# Shaping a nanobody against a GntR-type protein

The target was an HTH gntR-type domain-containing protein from Erysipelotrichaceae, possibly a single domain of it. Its site combined hydrophobic helix surfaces with loops bearing aromatic and charged residues.

Target sequence: MDFQFNNEQPIWLQIAAAIEQAIYTEEFEAGQKLPSVREIALLSRTNPNTVSKALIELEHKGLIETRRTAGKFVSSDLKKQRENRTMKAKQNAYSYLEAQKALGLDDKEAINLIESIIHDTNTND

Starting nanobody: QVQLVESGGGSVQAGGSLRLSCAASGNTSNIKTVGWFRQAPGKEREGVAALIILIALLYYADSVKGRFTVSLDNAKNTVYLQMNSLKPEDTALYYCAAADRNVNLKRLPPSDFDYWGQGTQVTVSA

Modelled complex:
């Protein structure tokens, strides 16, 4: 039985998600050298193999790349990074629409709800 | 809760060095971001340096890049700010801060930090 589920995601997934987010927000810049597996493992108190698993996943997604003997780097492929960010944003949008459909809202009603929330947020006194 | 206590402040001549320490105690296991802020007289509090622990992501304000280094000693629950090549404009009250979440380091808004120390004074004379 998988020990790791107490309503929290596995730590390797949390590391991968945090790095991915930092890439999308450009806190890790394109072409930037990432901290090493050892540096991350020491600070996060995480097994180096778990950190490596996160980095392998990010490399499969094309978000980072290995440069021979120099380490791991944020991909310099800005077009692919924008495509990955757009795909993630679309996935979030589909998930929102499906969640509202489960409450009985059709797509038009779900869109109107978003517009209403944005309008209320922007009416600062 | 979490308590933060800064030390290591003082007076130094321009070009000198100081190392600030921030000892964290209490329920520190949920701290995800640590950072240093400063406030000079008549100015607003500004972010100086920060670290997202989980991914070793470092941030430094442009005014301190190459001169300041933030680090963390997990065994001692202590955050450090090594300040080299100090300038008179570095004179300020320096605060340690921590958050239970991954803060977006590009802006470093003070409102995103949950815990604060009382500050330690750094004075750099010409």

All structures and binding outcomes here were computed, not measured. Numbering runs sequentially along each chain, without an antibody scheme.

Initially, the binder's hydrophobic CDR2 lay against target residues including Ile15, Phe28 and Leu43, while CDR3 met target Glu26 and Glu27. Each round edited the parent, the best design so far.

## Round 1

Ile52 to Leu in CDR2 and Asn104 to His in CDR3 were together predicted to improve binding, and both were kept. The contacts did not explain why. Position 52 lost its faint touch on target Glu27, and position 104, previously brushing target Thr25 and Glu27, brushed only Glu27.

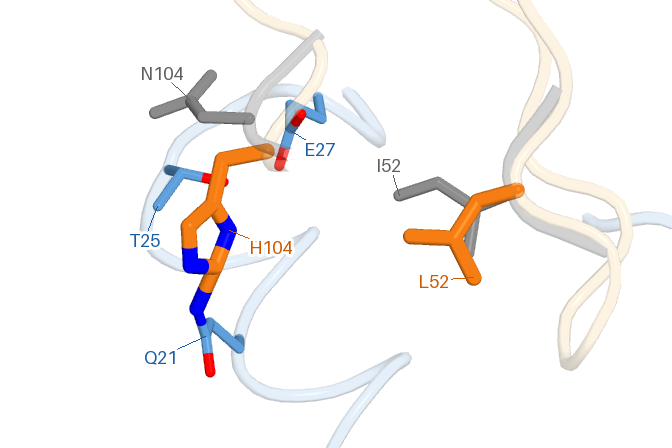
Ile52 to Leu and Asn104 to His (old side chains gray, new orange), with target Gln21, Thr25 and Glu27 (blue). The close-ups each come from a single predicted structure, whose polar contacts are dashed; some don't hold up in repeat predictions, and the text doesn't count them.

## Round 2

Leu54 to Ile with His104 to Asn left predicted affinity about the same, and the parent stayed. Ile54 kept leucine's contacts with target Gln14 and Ile15 and added Phe5, suggesting room for either isomer. Asn104 again grazed target Thr25 as well as Glu27.

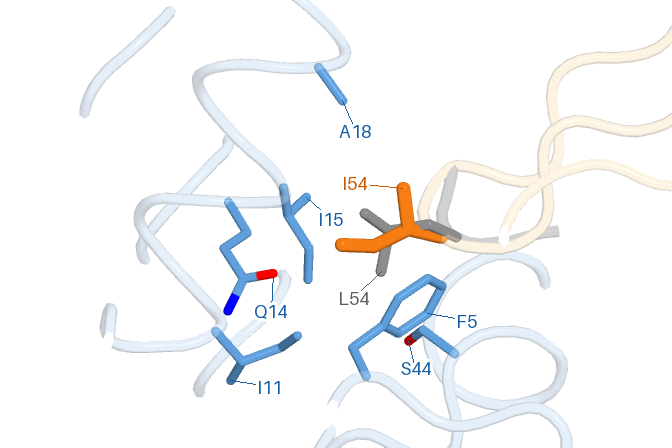
Leu54 to Ile, with target Phe5, Gln14 and Ile15.

## Round 3

Leu54 to Ile with Leu105 to His came out far behind in the prediction. Ile54 traded target Gln14 for Phe3, Phe5 and Ala18, and binder Ile55 lost target Ile15. Since Ile54 had been tolerated before, suspicion fell on the more polar His105, although it preserved leucine's backbone hydrogen bond to target Glu27.

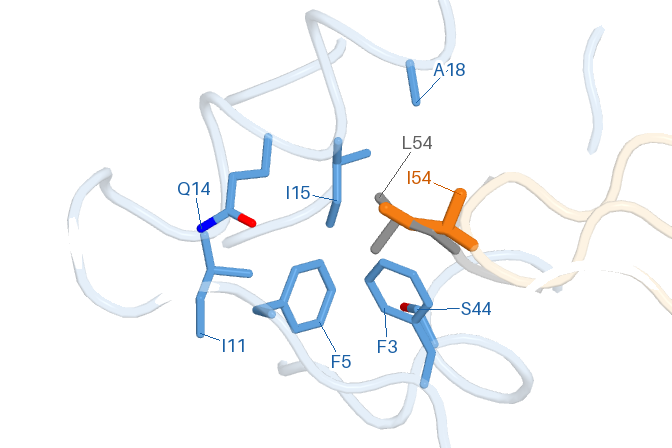
Leu54 to Ile, with target Phe3, Phe5, Ile15 and Ala18.

## Round 4

With Ile53 to Thr and Leu57 to Phe, predicted binding was much weaker, and the binder could not be placed reliably. Ile53 had rested on target Leu43, and Leu57 on target Glu27 and Phe28. Lost hydrophobic surface or crowding by the new ring could have been responsible.

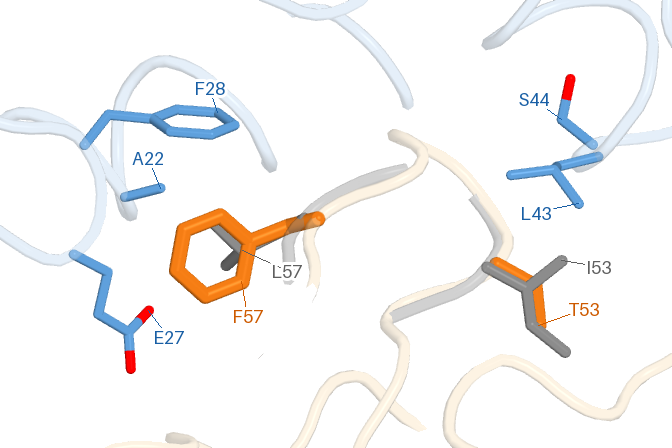
Ile53 to Thr and Leu57 to Phe, with target Glu27, Phe28 and Leu43.

## Round 5

Ile53 to Arg and Pro109 to Gly gave higher predicted affinity and a new parent. Where isoleucine had leaned on target Leu43, Arg53 hydrogen-bonded to that residue's backbone and paired main chains with target Ser44. These bonds may have outweighed repulsion from nearby target Arg45. Binder Lys106 also gained a salt bridge to target Glu26. Position 109 made no lasting contact either way, though glycine could have altered loop flexibility.

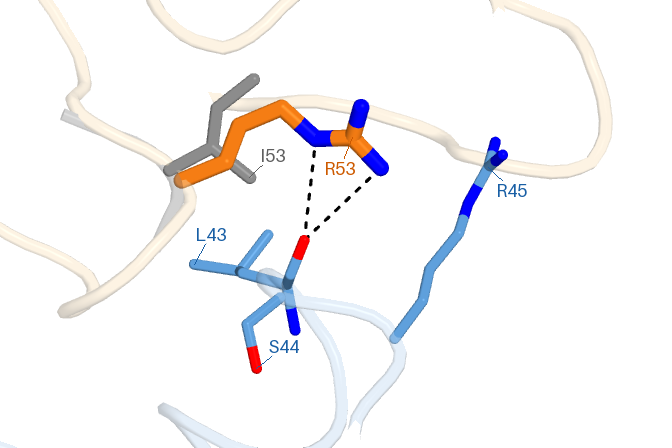
Ile53 to Arg, with target Leu43, Ser44 and Arg45.

## Round 6

Ile55 to Leu with Val103 to Gly was predicted to be very harmful, yielding no dependable pose. Ile55 had nestled among target Ile15, Ala18, Ile19 and Phe28, whereas Val103 only skimmed target Met1 and Asp2. Leucine's different branching may have fitted that hydrophobic patch poorly, or glycine may have loosened CDR3.

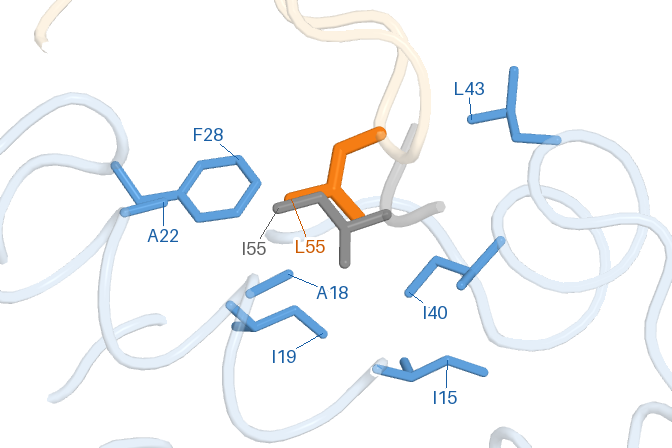
Ile55 to Leu, with target Ile15, Ala18, Ile19 and Phe28.

## Round 7

Leu52 to Ile and His104 to Trp lowered predicted affinity. Position 52 remained without steady contact. In this parent, His104 lay against target Asp2 and Phe3 and hydrogen-bonded to Glu27; the bulkier tryptophan settled on target Ala18, Gln21 and Ala22 instead. Binder Lys106 also lost its salt bridge, so the new packing apparently did not repay the polar losses.

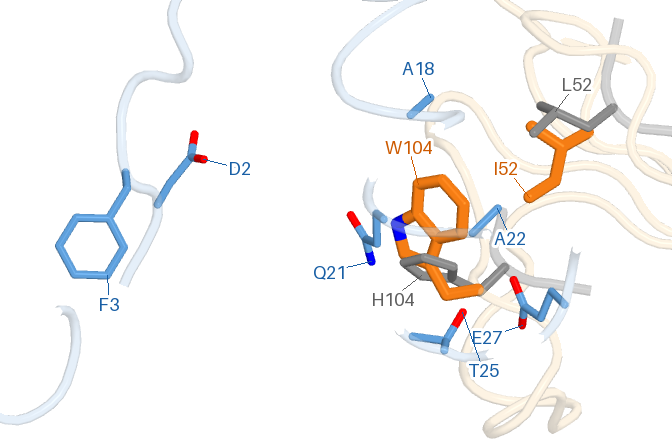
His104 to Trp and Leu52 to Ile, with target Asp2, Phe3, Gln21 and Glu27.

## Round 8

Arg53 to Asn with His104 to Arg was predicted to impair binding severely. Asn53 retained the main-chain bond to target Ser44 but lost the bond to Leu43. Arg104 exchanged histidine's partners for target Gln21, and binder Lys106 lost its salt bridge. Weakening both loops at once plausibly explained the large drop.

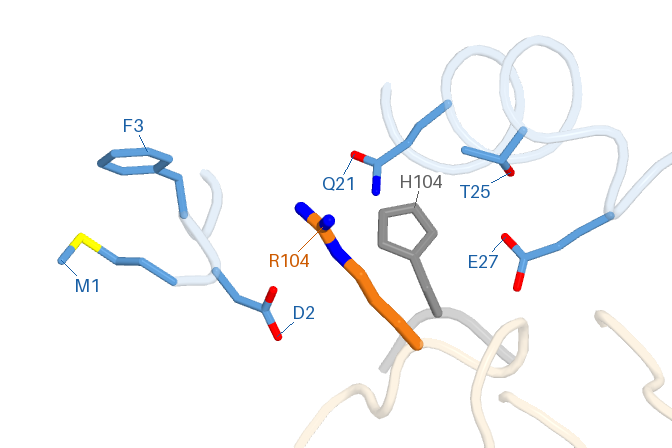
His104 to Arg, with target Asp2, Phe3, Gln21 and Glu27.

## Round 9

Asn102 to Arg with His104 to Arg was predicted to be harmless but no advance, so the parent stood. Arg104 gave up histidine's contacts, merely grazing target Glu27. Position 102, however, left target Phe5 to touch Gln21, bond to the Ala18 backbone and form a salt bridge with Glu27. That, with new CDR1 contacts, may have offset the losses.

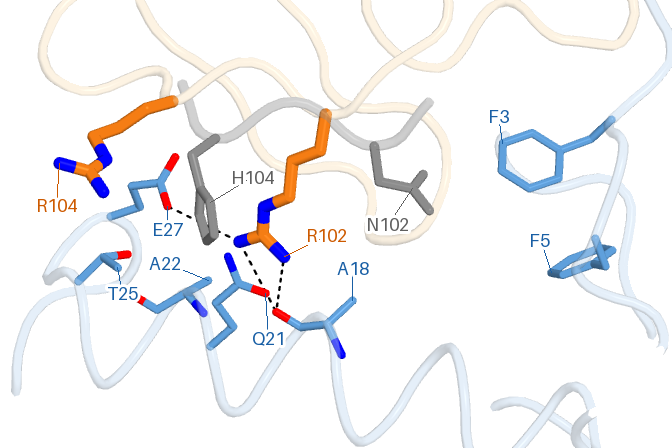
Asn102 to Arg and His104 to Arg, with target Phe5, Ala18, Gln21 and Glu27.

## Round 10

Ser29 to Asp in CDR1 and Val103 to Met came out ahead in the prediction and were carried forward. Serine had lacked a steady partner, whereas Asp29 formed a salt bridge with target Arg45, perhaps easing the positive charge near binder Arg53. Met103 added target Phe3 to valine's faint contacts with Met1 and Asp2, and binder Leu54 gained target Phe5. Neither edit was tested alone.

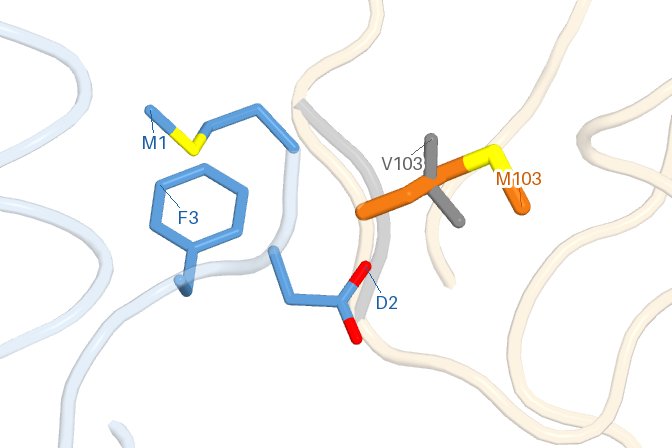
Val103 to Met, with target Met1, Asp2 and Phe3.

## Round 11

After Leu57 to Val and Arg101 to Leu, predicted affinity was far lower. The shorter Val57 held target Phe28 but no longer reached Glu27, and uncharged Leu101 lost arginine's salt bridge to target Asp2. Binder Asp29 lost its bridge too, so both packing and charge pairing probably suffered.

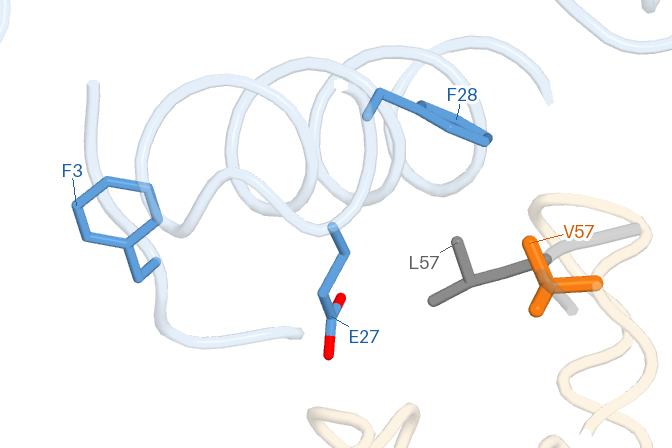
Leu57 to Val, with target Phe3, Glu27 and Phe28.

## Round 12

Arg53 to Ile and His104 to Asn, both reversions, made predicted binding weaker. Ile53 replaced hydrogen bonds with simple packing against target Leu43. His104 had bonded to target Met1 and Glu27 and touched Asp2 and Phe3, while Asn104 only rested on Glu27. These losses, and that of binder Asp29's salt bridge, likely contributed.

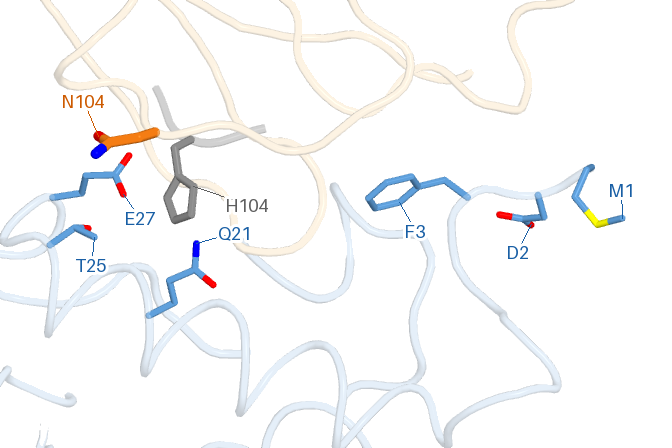
His104 to Asn, with target Met1, Asp2, Phe3 and Glu27.

## Round 13

Leu54 to Phe with Leu105 to His was predicted to be strongly harmful. Phe54 kept target Ile15 but swapped Phe5 for Gln14 and Ser44. Its bulk may have displaced its neighbours, since binder Arg53 lost target Ser44 and binder Ile55 lost target Ile15. His105 kept its backbone bond to target Glu27, yet again accompanied a large drop.

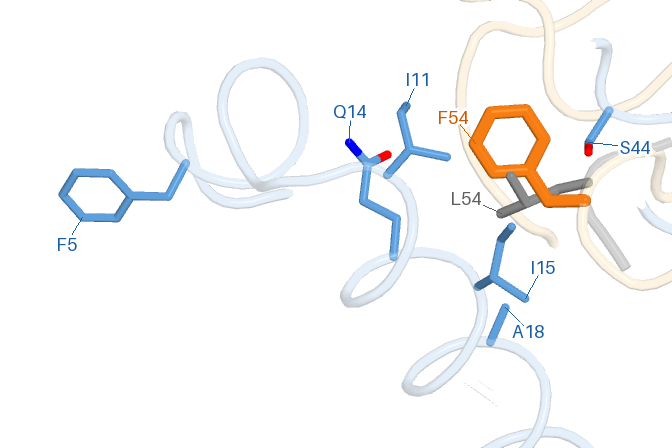
Leu54 to Phe, with target Phe5, Gln14, Ile15 and Ser44.

## Round 14

Asp29 to Glu and Leu57 to Ile fell far behind in the prediction. Despite its identical charge, the longer Glu29 lost the salt bridge to target Arg45. Ile57 still met target Glu27 and Phe28, but binder Lys106 lost its backbone bond to that glutamate. Side-chain geometry seemed to matter even within a chemical class.

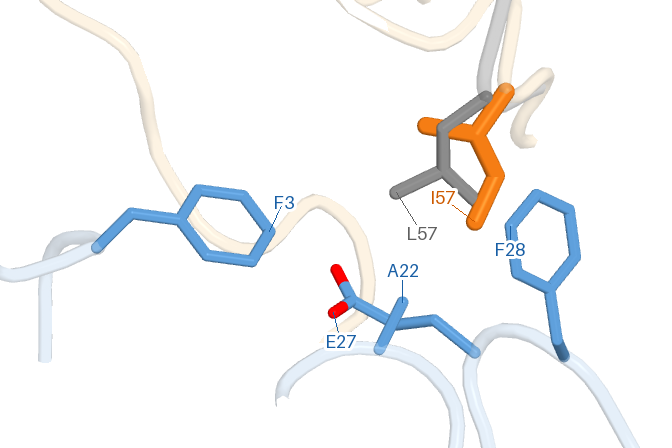
Leu57 to Ile, with target Glu27 and Phe28.

## Round 15

Leu54 to Pro with Arg101 to Leu gave much weaker predicted binding. The pose shifted, position 54 left target Phe5 and Ile15 for Phe3, and Leu101 again forfeited the bridge to target Asp2. Proline restricts the backbone and may have distorted CDR2, where Arg53 and Ile55 also lost contacts.

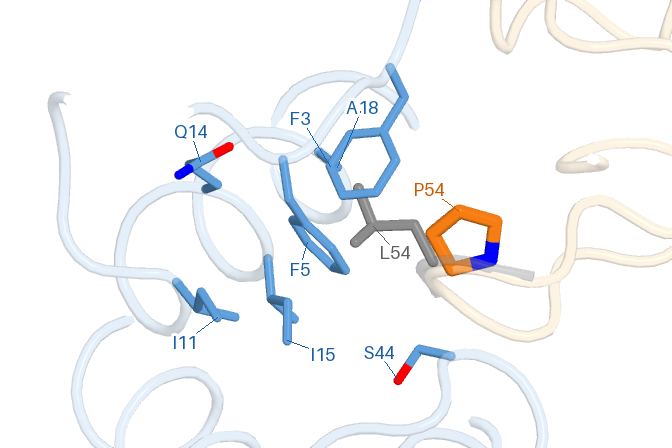
Leu54 to Pro, with target Phe3, Phe5 and Ile15.

## Round 16

Ile55 to Asn and His104 to Asp were predicted to impair binding greatly, and no trustworthy pose emerged. In the parent's arrangement, polar Asn55 would have faced the hydrophobic patch that isoleucine covered, and Asp104 would have brought negative charge beside histidine's acidic partners, target Asp2 and Glu27. Either could have been costly.

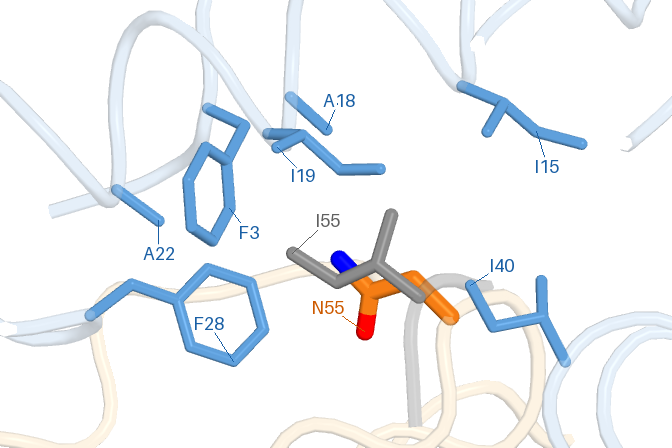
Ile55 to Asn laid onto the parent's pose, with target Ile15, Ala18, Ile19 and Phe28.

## The final design and what the target wanted

The best design came from round 10, with predicted binding far stronger than at the start and a confidently modelled interface. It carried Ser29 to Asp, Ile52 to Leu, Ile53 to Arg, Val103 to Met, Asn104 to His and Pro109 to Gly.

Final sequence: QVQLVESGGGSVQAGGSLRLSCAASGNTDNIKTVGWFRQAPGKEREGVAALLRLIALLYYADSVKGRFTVSLDNAKNTVYLQMNSLKPEDTALYYCAAADRNMHLKRLGPSDFDYWGQGTQVTVSA

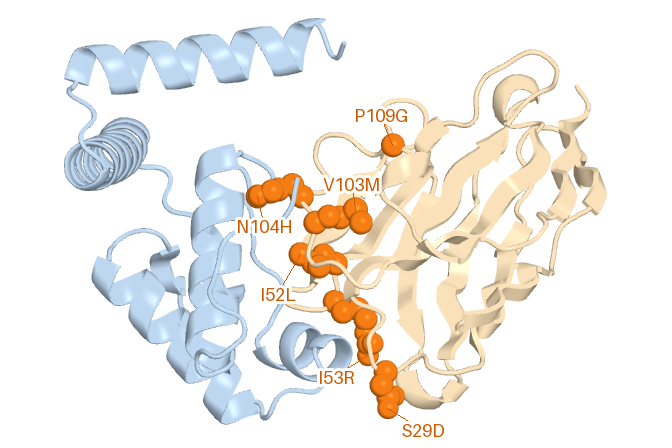
The final complex, target pale blue and binder pale orange, with side chains that differ from the start as orange spheres.

Because edits came in pairs, preferences at single positions remained inferences. The predictions favored an aliphatic CDR2 core: Leu or Ile at 54 against target Phe5 and Ile15, Ile55 on target Ile15, Ala18, Ile19 and Phe28, and Leu57 against target Glu27 and Phe28.

Around that core, they favored polar partners: binder Asp29 for target Arg45, binder Arg53 for the target backbone at Leu43 and Ser44, binder Arg101 for target Asp2, and binder His104 between the target's N-terminus and Glu27. Arginine at 104 was tolerated only alongside binder Arg102.

They disfavored designs with a ring at binder position 54, a reshaped or polar residue at 55, altered size or branching at 57, a longer acid at 29, no charge at 101, tryptophan or aspartate at 104, or histidine in place of Leu105.